# Mutating a minibinder against a helix-turn-helix protein

The target is a helix-turn-helix domain-containing protein, possibly just one domain of it: MKQEHSERGKTEFLTGPQVAERYKISGMTLYRWLRDPKLAFPQPMVINRRKFFNETELTAWERDRAKGAA

The starting binder, our first parent: DILQEMKDLLREVISKYSGPFLKDLKDFIEYIEDVEEEIRENRRELGPNAKLYEDSLDLFESDHKEVYKLMPEEYKEEFREIMERFKRSQ

Here is the predicted structure of the unmutated complex.
Amino acid sequence: MKQEHSERGKTEFLTGPQVAERYKISGMTLYRWLRDPKLAFPQPMVINRRKFFNETELTAWERDRAKGAA
Amino acid sequence: DILQEMKDLLREVISKYSGPFLKDLKDFIEYIEDVEEEIRENRRELGPNAKLYEDSLDLFESDHKEVYKLMPEEYKEEFREIMERFKRSQ
């Protein structure tokens, strides 16, 4: 039986293409999500001209959206 | 310049064809405009030679490939060539 042994401090980062694949959306849709203040989608950090998304923030955002569905 | 050529090609197809795929082309024109805005923002922040972020280019190329599948056959090669030139400019 798998207890979730996730490390809360382990920082997993996803690239833009990986985020698009996570939600099965196009690049255009991801770009629009990042600009939509009503959606409050997690913003990436930029390192050396690359965007990196914190997976913990993505998971938190997903949970907040699910609460609205209840 | 290069992105304007791409938009002009898409608009030509939109003017000559009908069907539900035209929405995908119109949406892609809007996406091209978003890409142009990112380049302008990067130039303001990083200098006049700034380009797209690498992830932005990757996502744009991926979406271009999907639109390519929808283009009428006689427009596919020019659409592909414009994208290749844009990539080389980045």
């Amino acid at each position: 039986m798998k207890q979730e042994h996730s490390e809360r401090g382990k920082t997993e980062f996803l690239t833009g293409p990986q985020v698009a694949e996570r939600y099965k959306i196009s690049g255009m849709t991801l770009y629009r999500w990042l600009r939509d203040p009503k959606l409050a989608f997690p913003q990436p950090m930029v390192i050396n001209r690359r965007k990196f998304f914190n997976e913990t923030e993505l998971t938190a955002w997903e949970r907040d959206r699910a609460k609205g569905a209840a | 310049d290069i992105l304007q050529e791409m938009k002009d090609l898409l608009r030509e197809v939109i003017s000559k064809y009908s069907g539900p795929f035209l929405k995908d082309l119109k949406d892609f024109i809007e996406y091209i405009e978003d890409v142009e805005e990112e380049i302008r923002e990067n130039r303001r922040e990083l200098g006049p030679n700034a380009k797209l972020y690498e992830d932005s280019l990757d996502l744009f190329e991926s979406d271009h490939k999907e639109v390519y599948k929808l283009m009428p056959e006689e427009y596919k090669e020019e659409f592909r060539e414009i994208m290749e030139r844009f990539k080389r400019s980045q």

Every structure and binding effect described here is computed rather than measured.

## Isoleucine in place of Asp58, alanine in place of Asp63

Problem: Do these two mutations push the binder's predicted affinity up or down?

Solution: Far up, and this mutant becomes the parent. Asp58 only grazes target Pro17, whereas isoleucine packs against it. Alanine trades Asp63's hydrogen bonds to the backbone of target Gly27 and Met28 for packing on both. The binder shifts, bringing its Phe28 onto target Met28, while its Asp24 and Asp27 replace Glu30 as salt-bridge partners of target Arg32. This patch probably prefers nonpolar groups to carboxylates, though the pair's effects are not separated here.

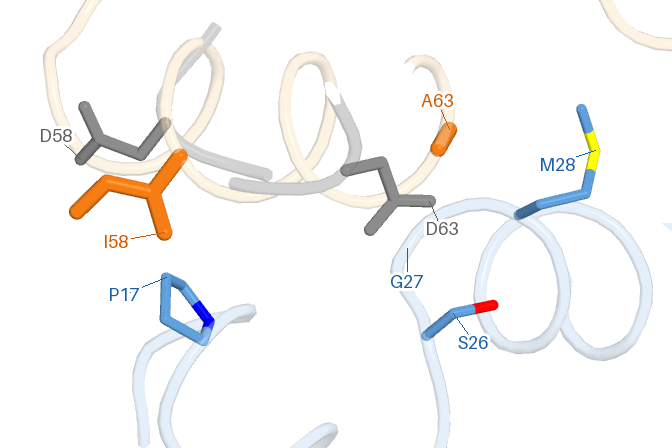
Isoleucine and alanine (orange) in place of Asp58 and Asp63 (gray), with target Pro17, Ser26, Gly27 and Met28 (blue). Dashes in these pictures mark polar contacts in a single prediction; the text follows the consensus of the predictions, so the two can differ.

## Arginine in place of Glu41

Problem: Suppose arginine replaces the binder's Glu41. What happens to binding?

Solution: Little change is predicted, so the parent stays. Glu41 only brushes target Arg49 and arginine finds no lasting partner, so little seems at stake.

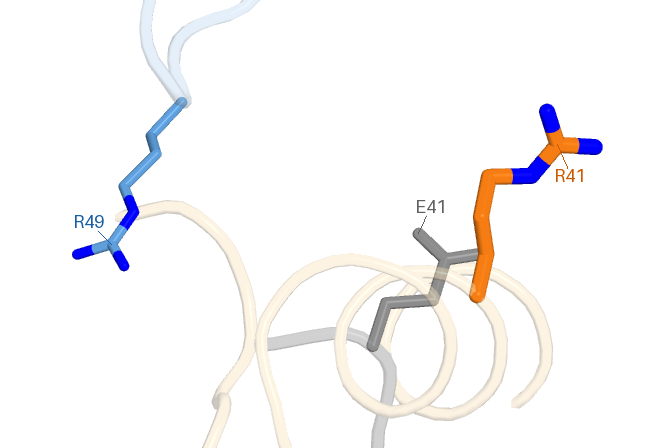
Arginine in place of Glu41, with target Arg49.

## Serine in place of Ile58

Problem: Rank this mutant against the parent: which binds more strongly?

Solution: The parent, by prediction. Small, polar serine hardly reaches target Pro17, suggesting that isoleucine's nonpolar contact with that ring matters.

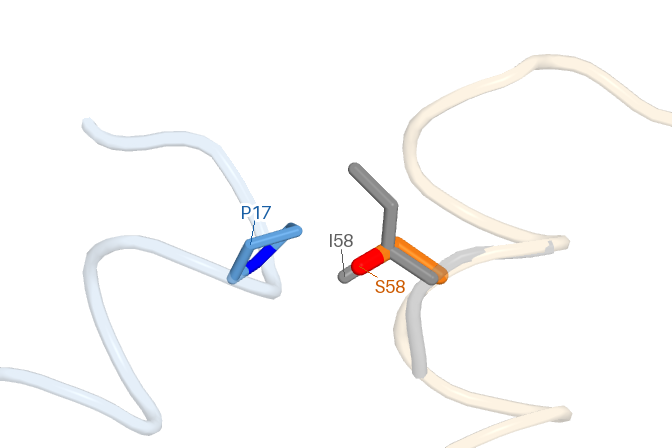
Serine in place of Ile58, with target Pro17.

## Lysines in place of Leu59 and Glu66

Problem: In your opinion, do these lysines raise or lower affinity?

Solution: Predicted affinity falls sharply. In the parent, Leu59 nestles among target Gly16, Pro17, Gly27 and Leu30, and Glu66 rests on target Ser26. The mutant cannot be placed reliably. Burying a charge at position 59 is a plausible cause, but either mutation could contribute.

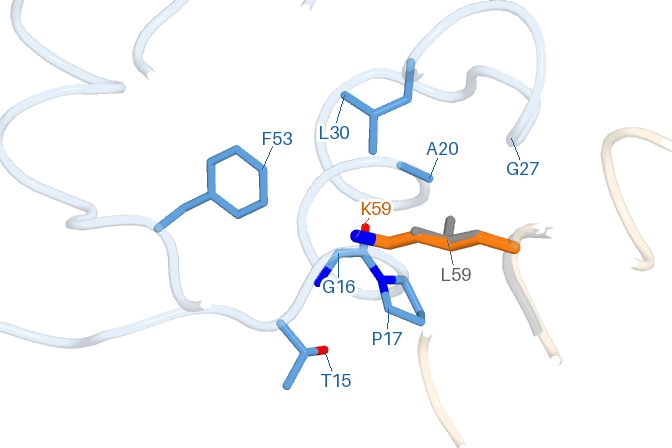
Lysine in place of Leu59, overlaid on the parent's pose, with target Gly16, Pro17, Gly27 and Leu30.

## Glycine in place of Asp34

Problem: If the binder's Asp34 becomes glycine, what follows?

Solution: Binding is expected to weaken. The hydrogen bond to target Tyr31 disappears, and flexible glycine may also loosen the binder's second helix.

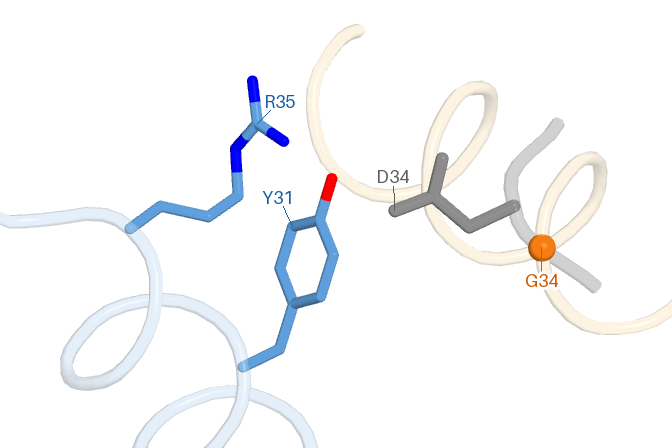
Glycine in place of Asp34, with target Tyr31 and Arg35.

## Leucine in place of Tyr31

Problem: Which holds the target better, leucine or tyrosine at binder position 31?

Solution: Tyrosine, by a wide predicted margin. Both touch the target's own Tyr31, but leucine lacks a flat aromatic face and may fit less well. Binder Asp34 also loses its hydrogen bond to that residue.

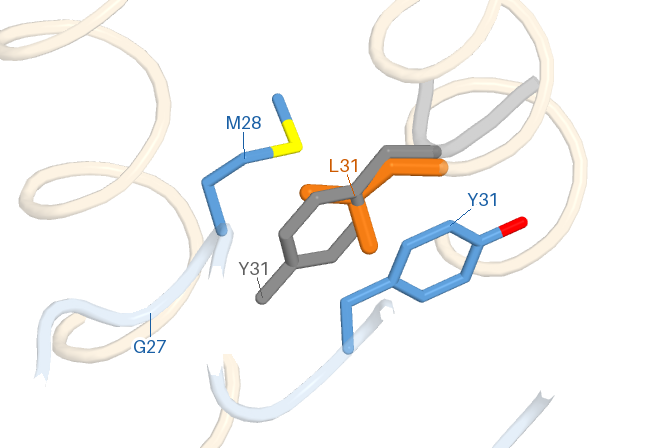
Leucine in place of binder Tyr31, with target Gly27, Met28 and Tyr31.

## Phenylalanine in place of Tyr31

Problem: Does phenylalanine at the same position move affinity up or down?

Solution: Down in the prediction, though less than leucine does. The ring still meets target Tyr31. The missing hydroxyl apparently helps, although the contacts do not show how.

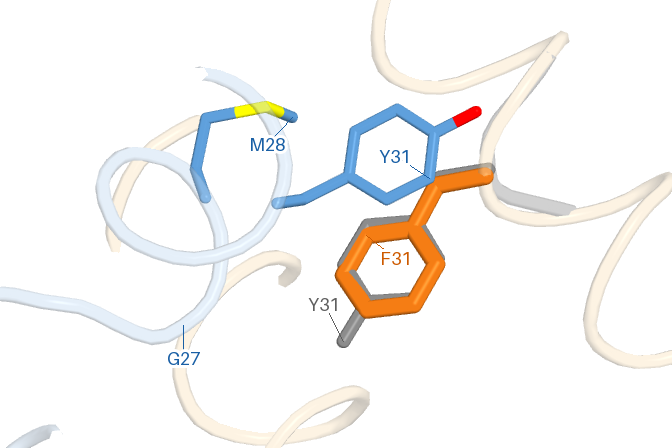
Phenylalanine in place of binder Tyr31, with target Gly27, Met28 and Tyr31.

## Tyrosine in place of Asp55, glutamine in place of Glu66

Problem: Suppose both mutations enter the binder's third helix. How does binding respond?

Solution: Modelled binding weakens greatly. Tyrosine keeps Asp55's contacts with target Thr15 and Pro17 but replaces its salt bridge to target Arg50 with packing. Glutamine hydrogen-bonds to target Ser26 and touches Met28. The lost charge pair or added bulk may be responsible, but neither mutation is tested alone.

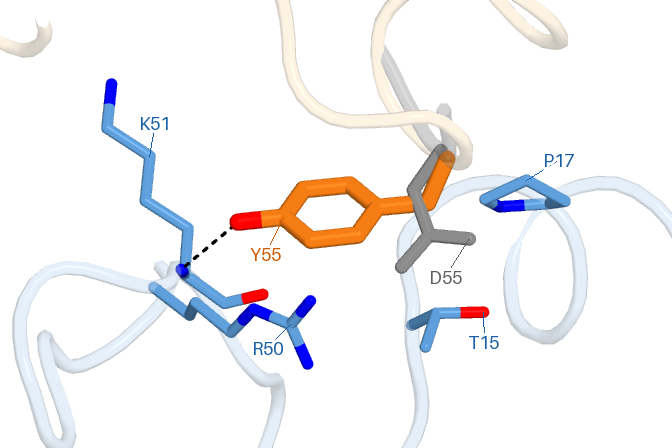
Tyrosine in place of Asp55, with target Thr15, Pro17, Arg50 and Lys51.

## Aspartate in place of Glu30

Problem: How does this shorter acid rank against the parent?

Solution: They look equivalent in predicted binding. Aspartate gives up a salt bridge to target Arg35 and merely skims target Tyr31, so that bridge seems dispensable. The parent stays.

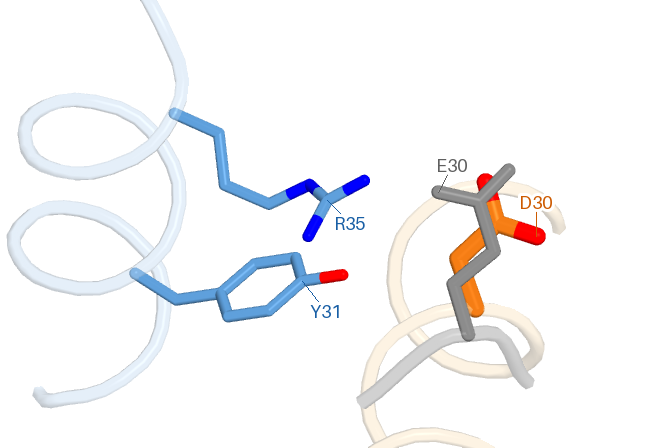
Aspartate in place of Glu30, with target Tyr31 and Arg35.

## Methionine in place of Ile58

Problem: Which way would you say methionine here sends affinity?

Solution: Down, as computed. It still lies against target Pro17, so the contacts alone give no explanation. Perhaps branched isoleucine fits more snugly than a flexible chain.

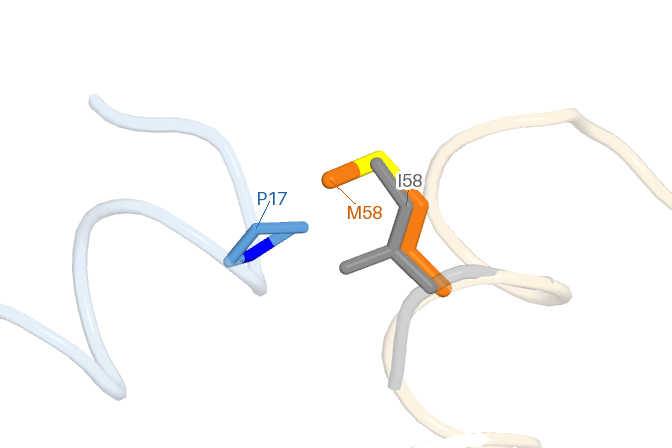
Methionine in place of Ile58, with target Pro17.

## Methionine in place of Tyr31

Problem: Imagine methionine at binder position 31. What becomes of binding?

Solution: A large loss is predicted, although contact with target Tyr31 persists. Methionine and leucine both fare worse than phenylalanine, which points to a preference for an aromatic ring.

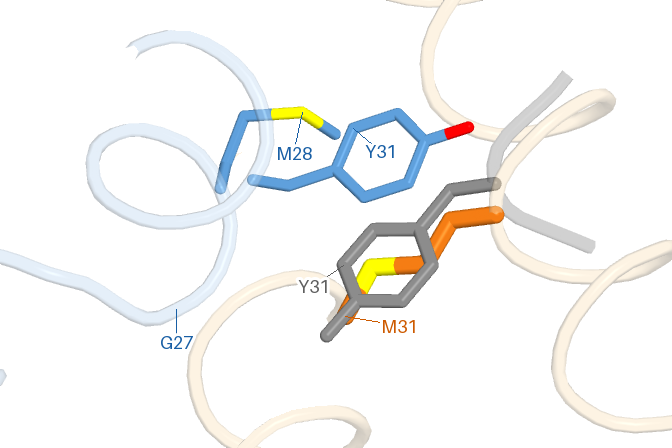
Methionine in place of binder Tyr31, with target Gly27, Met28 and Tyr31.

## Asparagine in place of Leu59

Problem: Which binds more tightly, the asparagine mutant or the parent?

Solution: The parent is predicted to. Asparagine hydrogen-bonds to the backbone of target Gly16 and still touches Pro17 and Gly27, but loses target Leu30. The polar bond apparently cannot repay the lost hydrophobic packing.

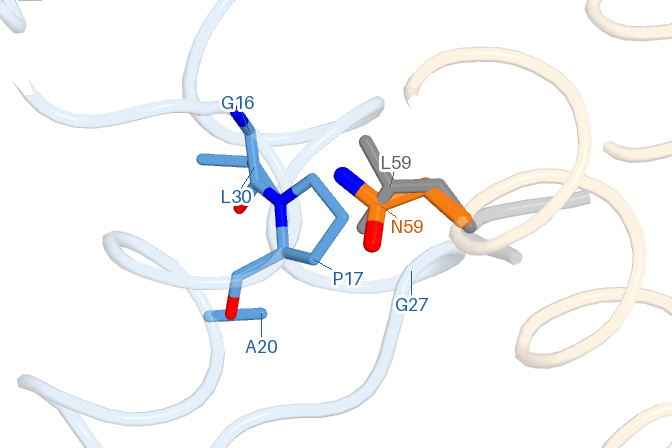
Asparagine in place of Leu59, with target Gly16, Pro17, Gly27 and Leu30.

## Aspartate in place of Glu41

Problem: Does shortening the binder's Glu41 raise or lower affinity?

Solution: Neither, the prediction suggests, and the parent stays. As with arginine, only a glancing contact with target Arg49 goes.

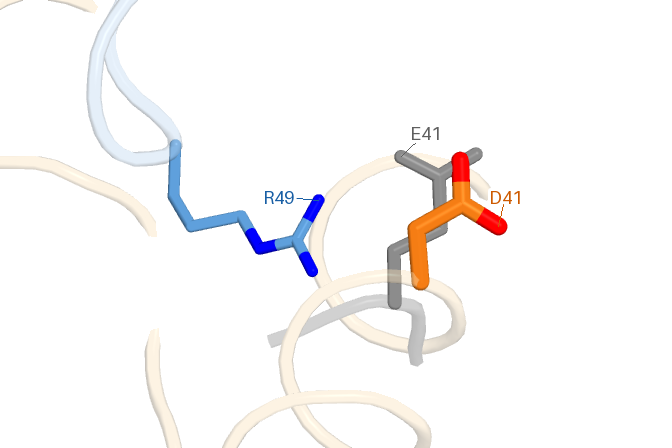
Aspartate in place of Glu41, with target Arg49.

## Glutamate in place of Asp34, glutamine in place of Leu70

Problem: Suppose the binder takes both mutations. What happens?

Solution: Computed binding hardly changes, and neither is kept. Glutamate loses the hydrogen bond to target Tyr31 but leans on that residue and forms a salt bridge with target Arg35, possibly an even trade. Neither residue at position 70 steadily engages the target.

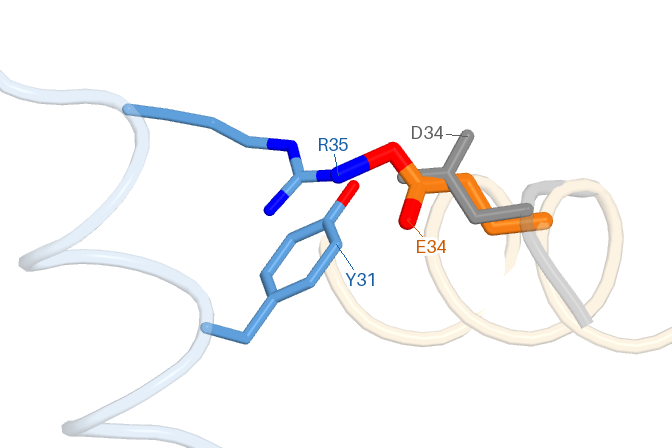
Glutamate in place of Asp34, with target Tyr31 and Arg35.

## Aspartate in place of Lys23

Problem: Rank this charge reversal against the parent: which is stronger?

Solution: They are predicted to be about level, so the parent stays. Lys23 scarcely reaches target Arg32, and aspartate seems too distant to pair with it.

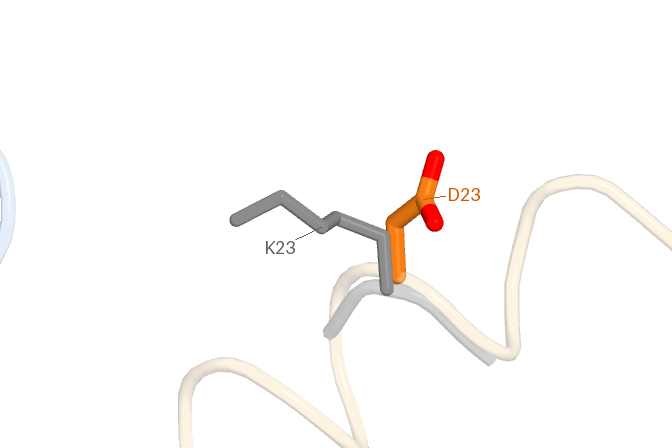
Aspartate in place of Lys23, with no target residue near enough to draw.

## Arginines in place of Asp24 and Leu59

Problem: Would you expect these arginines to push affinity up or down?

Solution: Far down, by prediction, with no trustworthy bound arrangement. Arginine at 24 could repel target Arg32, Asp24's salt-bridge partner, while arginine at 59 could crowd leucine's nonpolar site. Their shares cannot be separated.

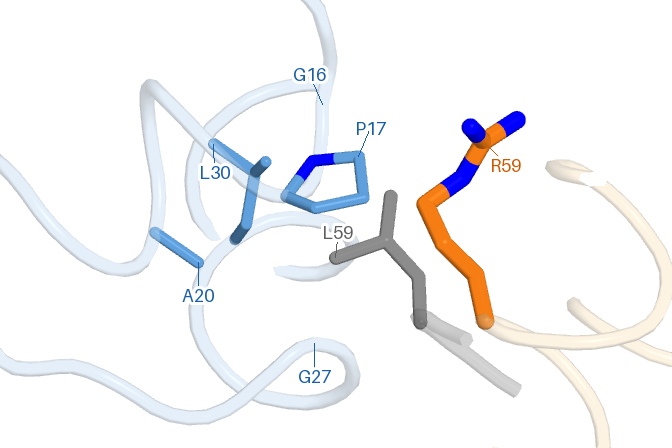
Arginine in place of Leu59, with target Gly16, Pro17, Gly27 and Leu30.

## Isoleucine in place of Phe28

Problem: If isoleucine replaces the binder's Phe28, how does binding fare?

Solution: Much the same in the model, and the parent stays. Both side chains rest on target Met28, so nonpolar contact seems sufficient here, with or without a ring.

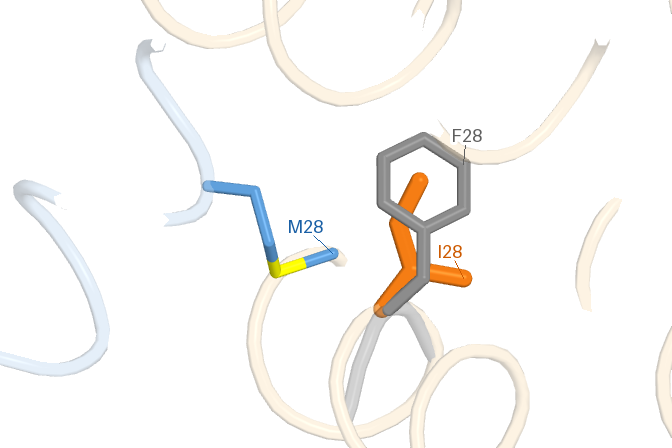
Isoleucine in place of Phe28, with target Met28.

## Glutamine in place of Asp24

Problem: Which binds more strongly, the glutamine mutant or the parent?

Solution: The prediction favors the parent. A salt bridge to target Arg32 becomes a hydrogen bond from a neutral amide, suggesting that the negative charge itself helps.

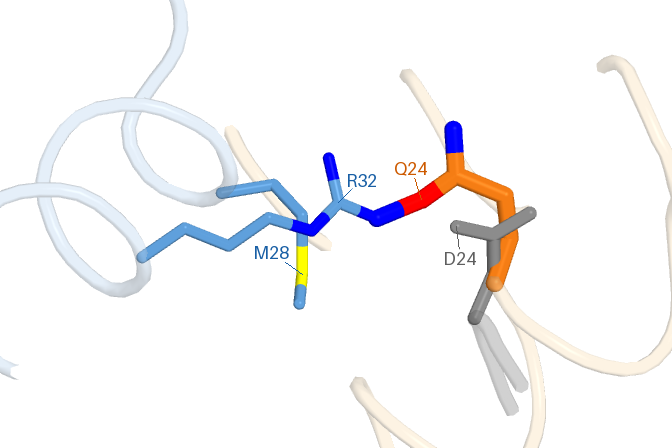
Glutamine in place of Asp24, with target Met28 and Arg32.

## Methionine in place of Tyr53

Problem: Does this mutation in a binder loop move affinity up or down?

Solution: Predicted affinity goes up, and the mutant becomes the parent. Tyrosine touches target Arg49 and Arg50, methionine only Arg49, while binder Tyr31 gains contact with target Met28. A slimmer side chain may let the binder settle better, but the contacts do not clearly explain the gain.

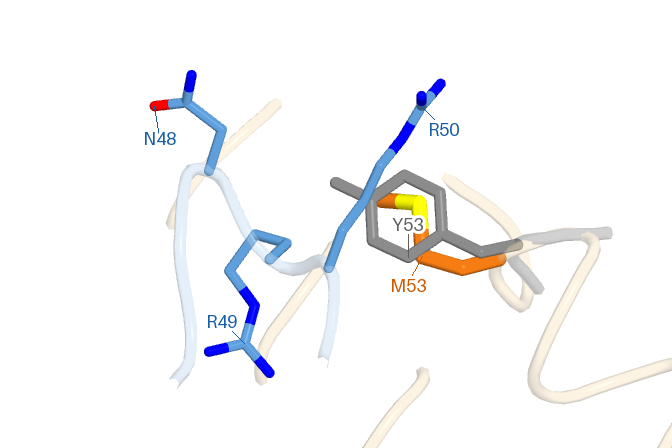
Methionine in place of Tyr53, with target Asn48, Arg49 and Arg50.

## What this target wants

The best design carries Met53, Ile58 and Ala63, and is predicted to bind far better than the start, with a confidently modelled interface.

Its sequence: DILQEMKDLLREVISKYSGPFLKDLKDFIEYIEDVEEEIRENRRELGPNAKLMEDSLILFESAHKEVYKLMPEEYKEEFREIMERFKRSQ

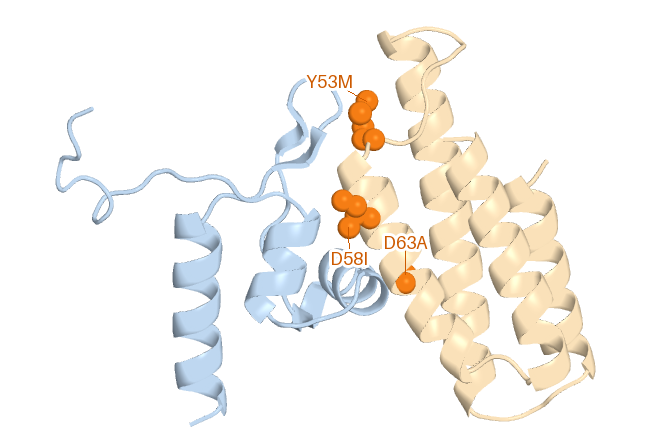
The final complex, with the target pale blue, the binder pale orange and side chains that differ from the start as orange spheres.

The predictions favor a nonpolar face on the binder's third helix: Ile58 against target Pro17, Leu59 among target Gly16, Pro17, Gly27 and Leu30, and Ala63, never tested alone, over target Gly27 and Met28. In the preceding loop, they prefer methionine to tyrosine at 53.

On the binder's second helix, they favor tyrosine at 31 and an acid at 34, both facing target Tyr31, and an acid at 24 for target Arg32. Phenylalanine or isoleucine serves at 28, while positions 23, 30 and 41 tolerate the mutations tried.

They argue against polar side chains at 58 or 59, methionine at 58, a nonaromatic residue at 31, glycine at 34 and a neutral amide at 24. Positive charge at 59 and tyrosine at 55 also look risky, though that evidence comes only from double mutants.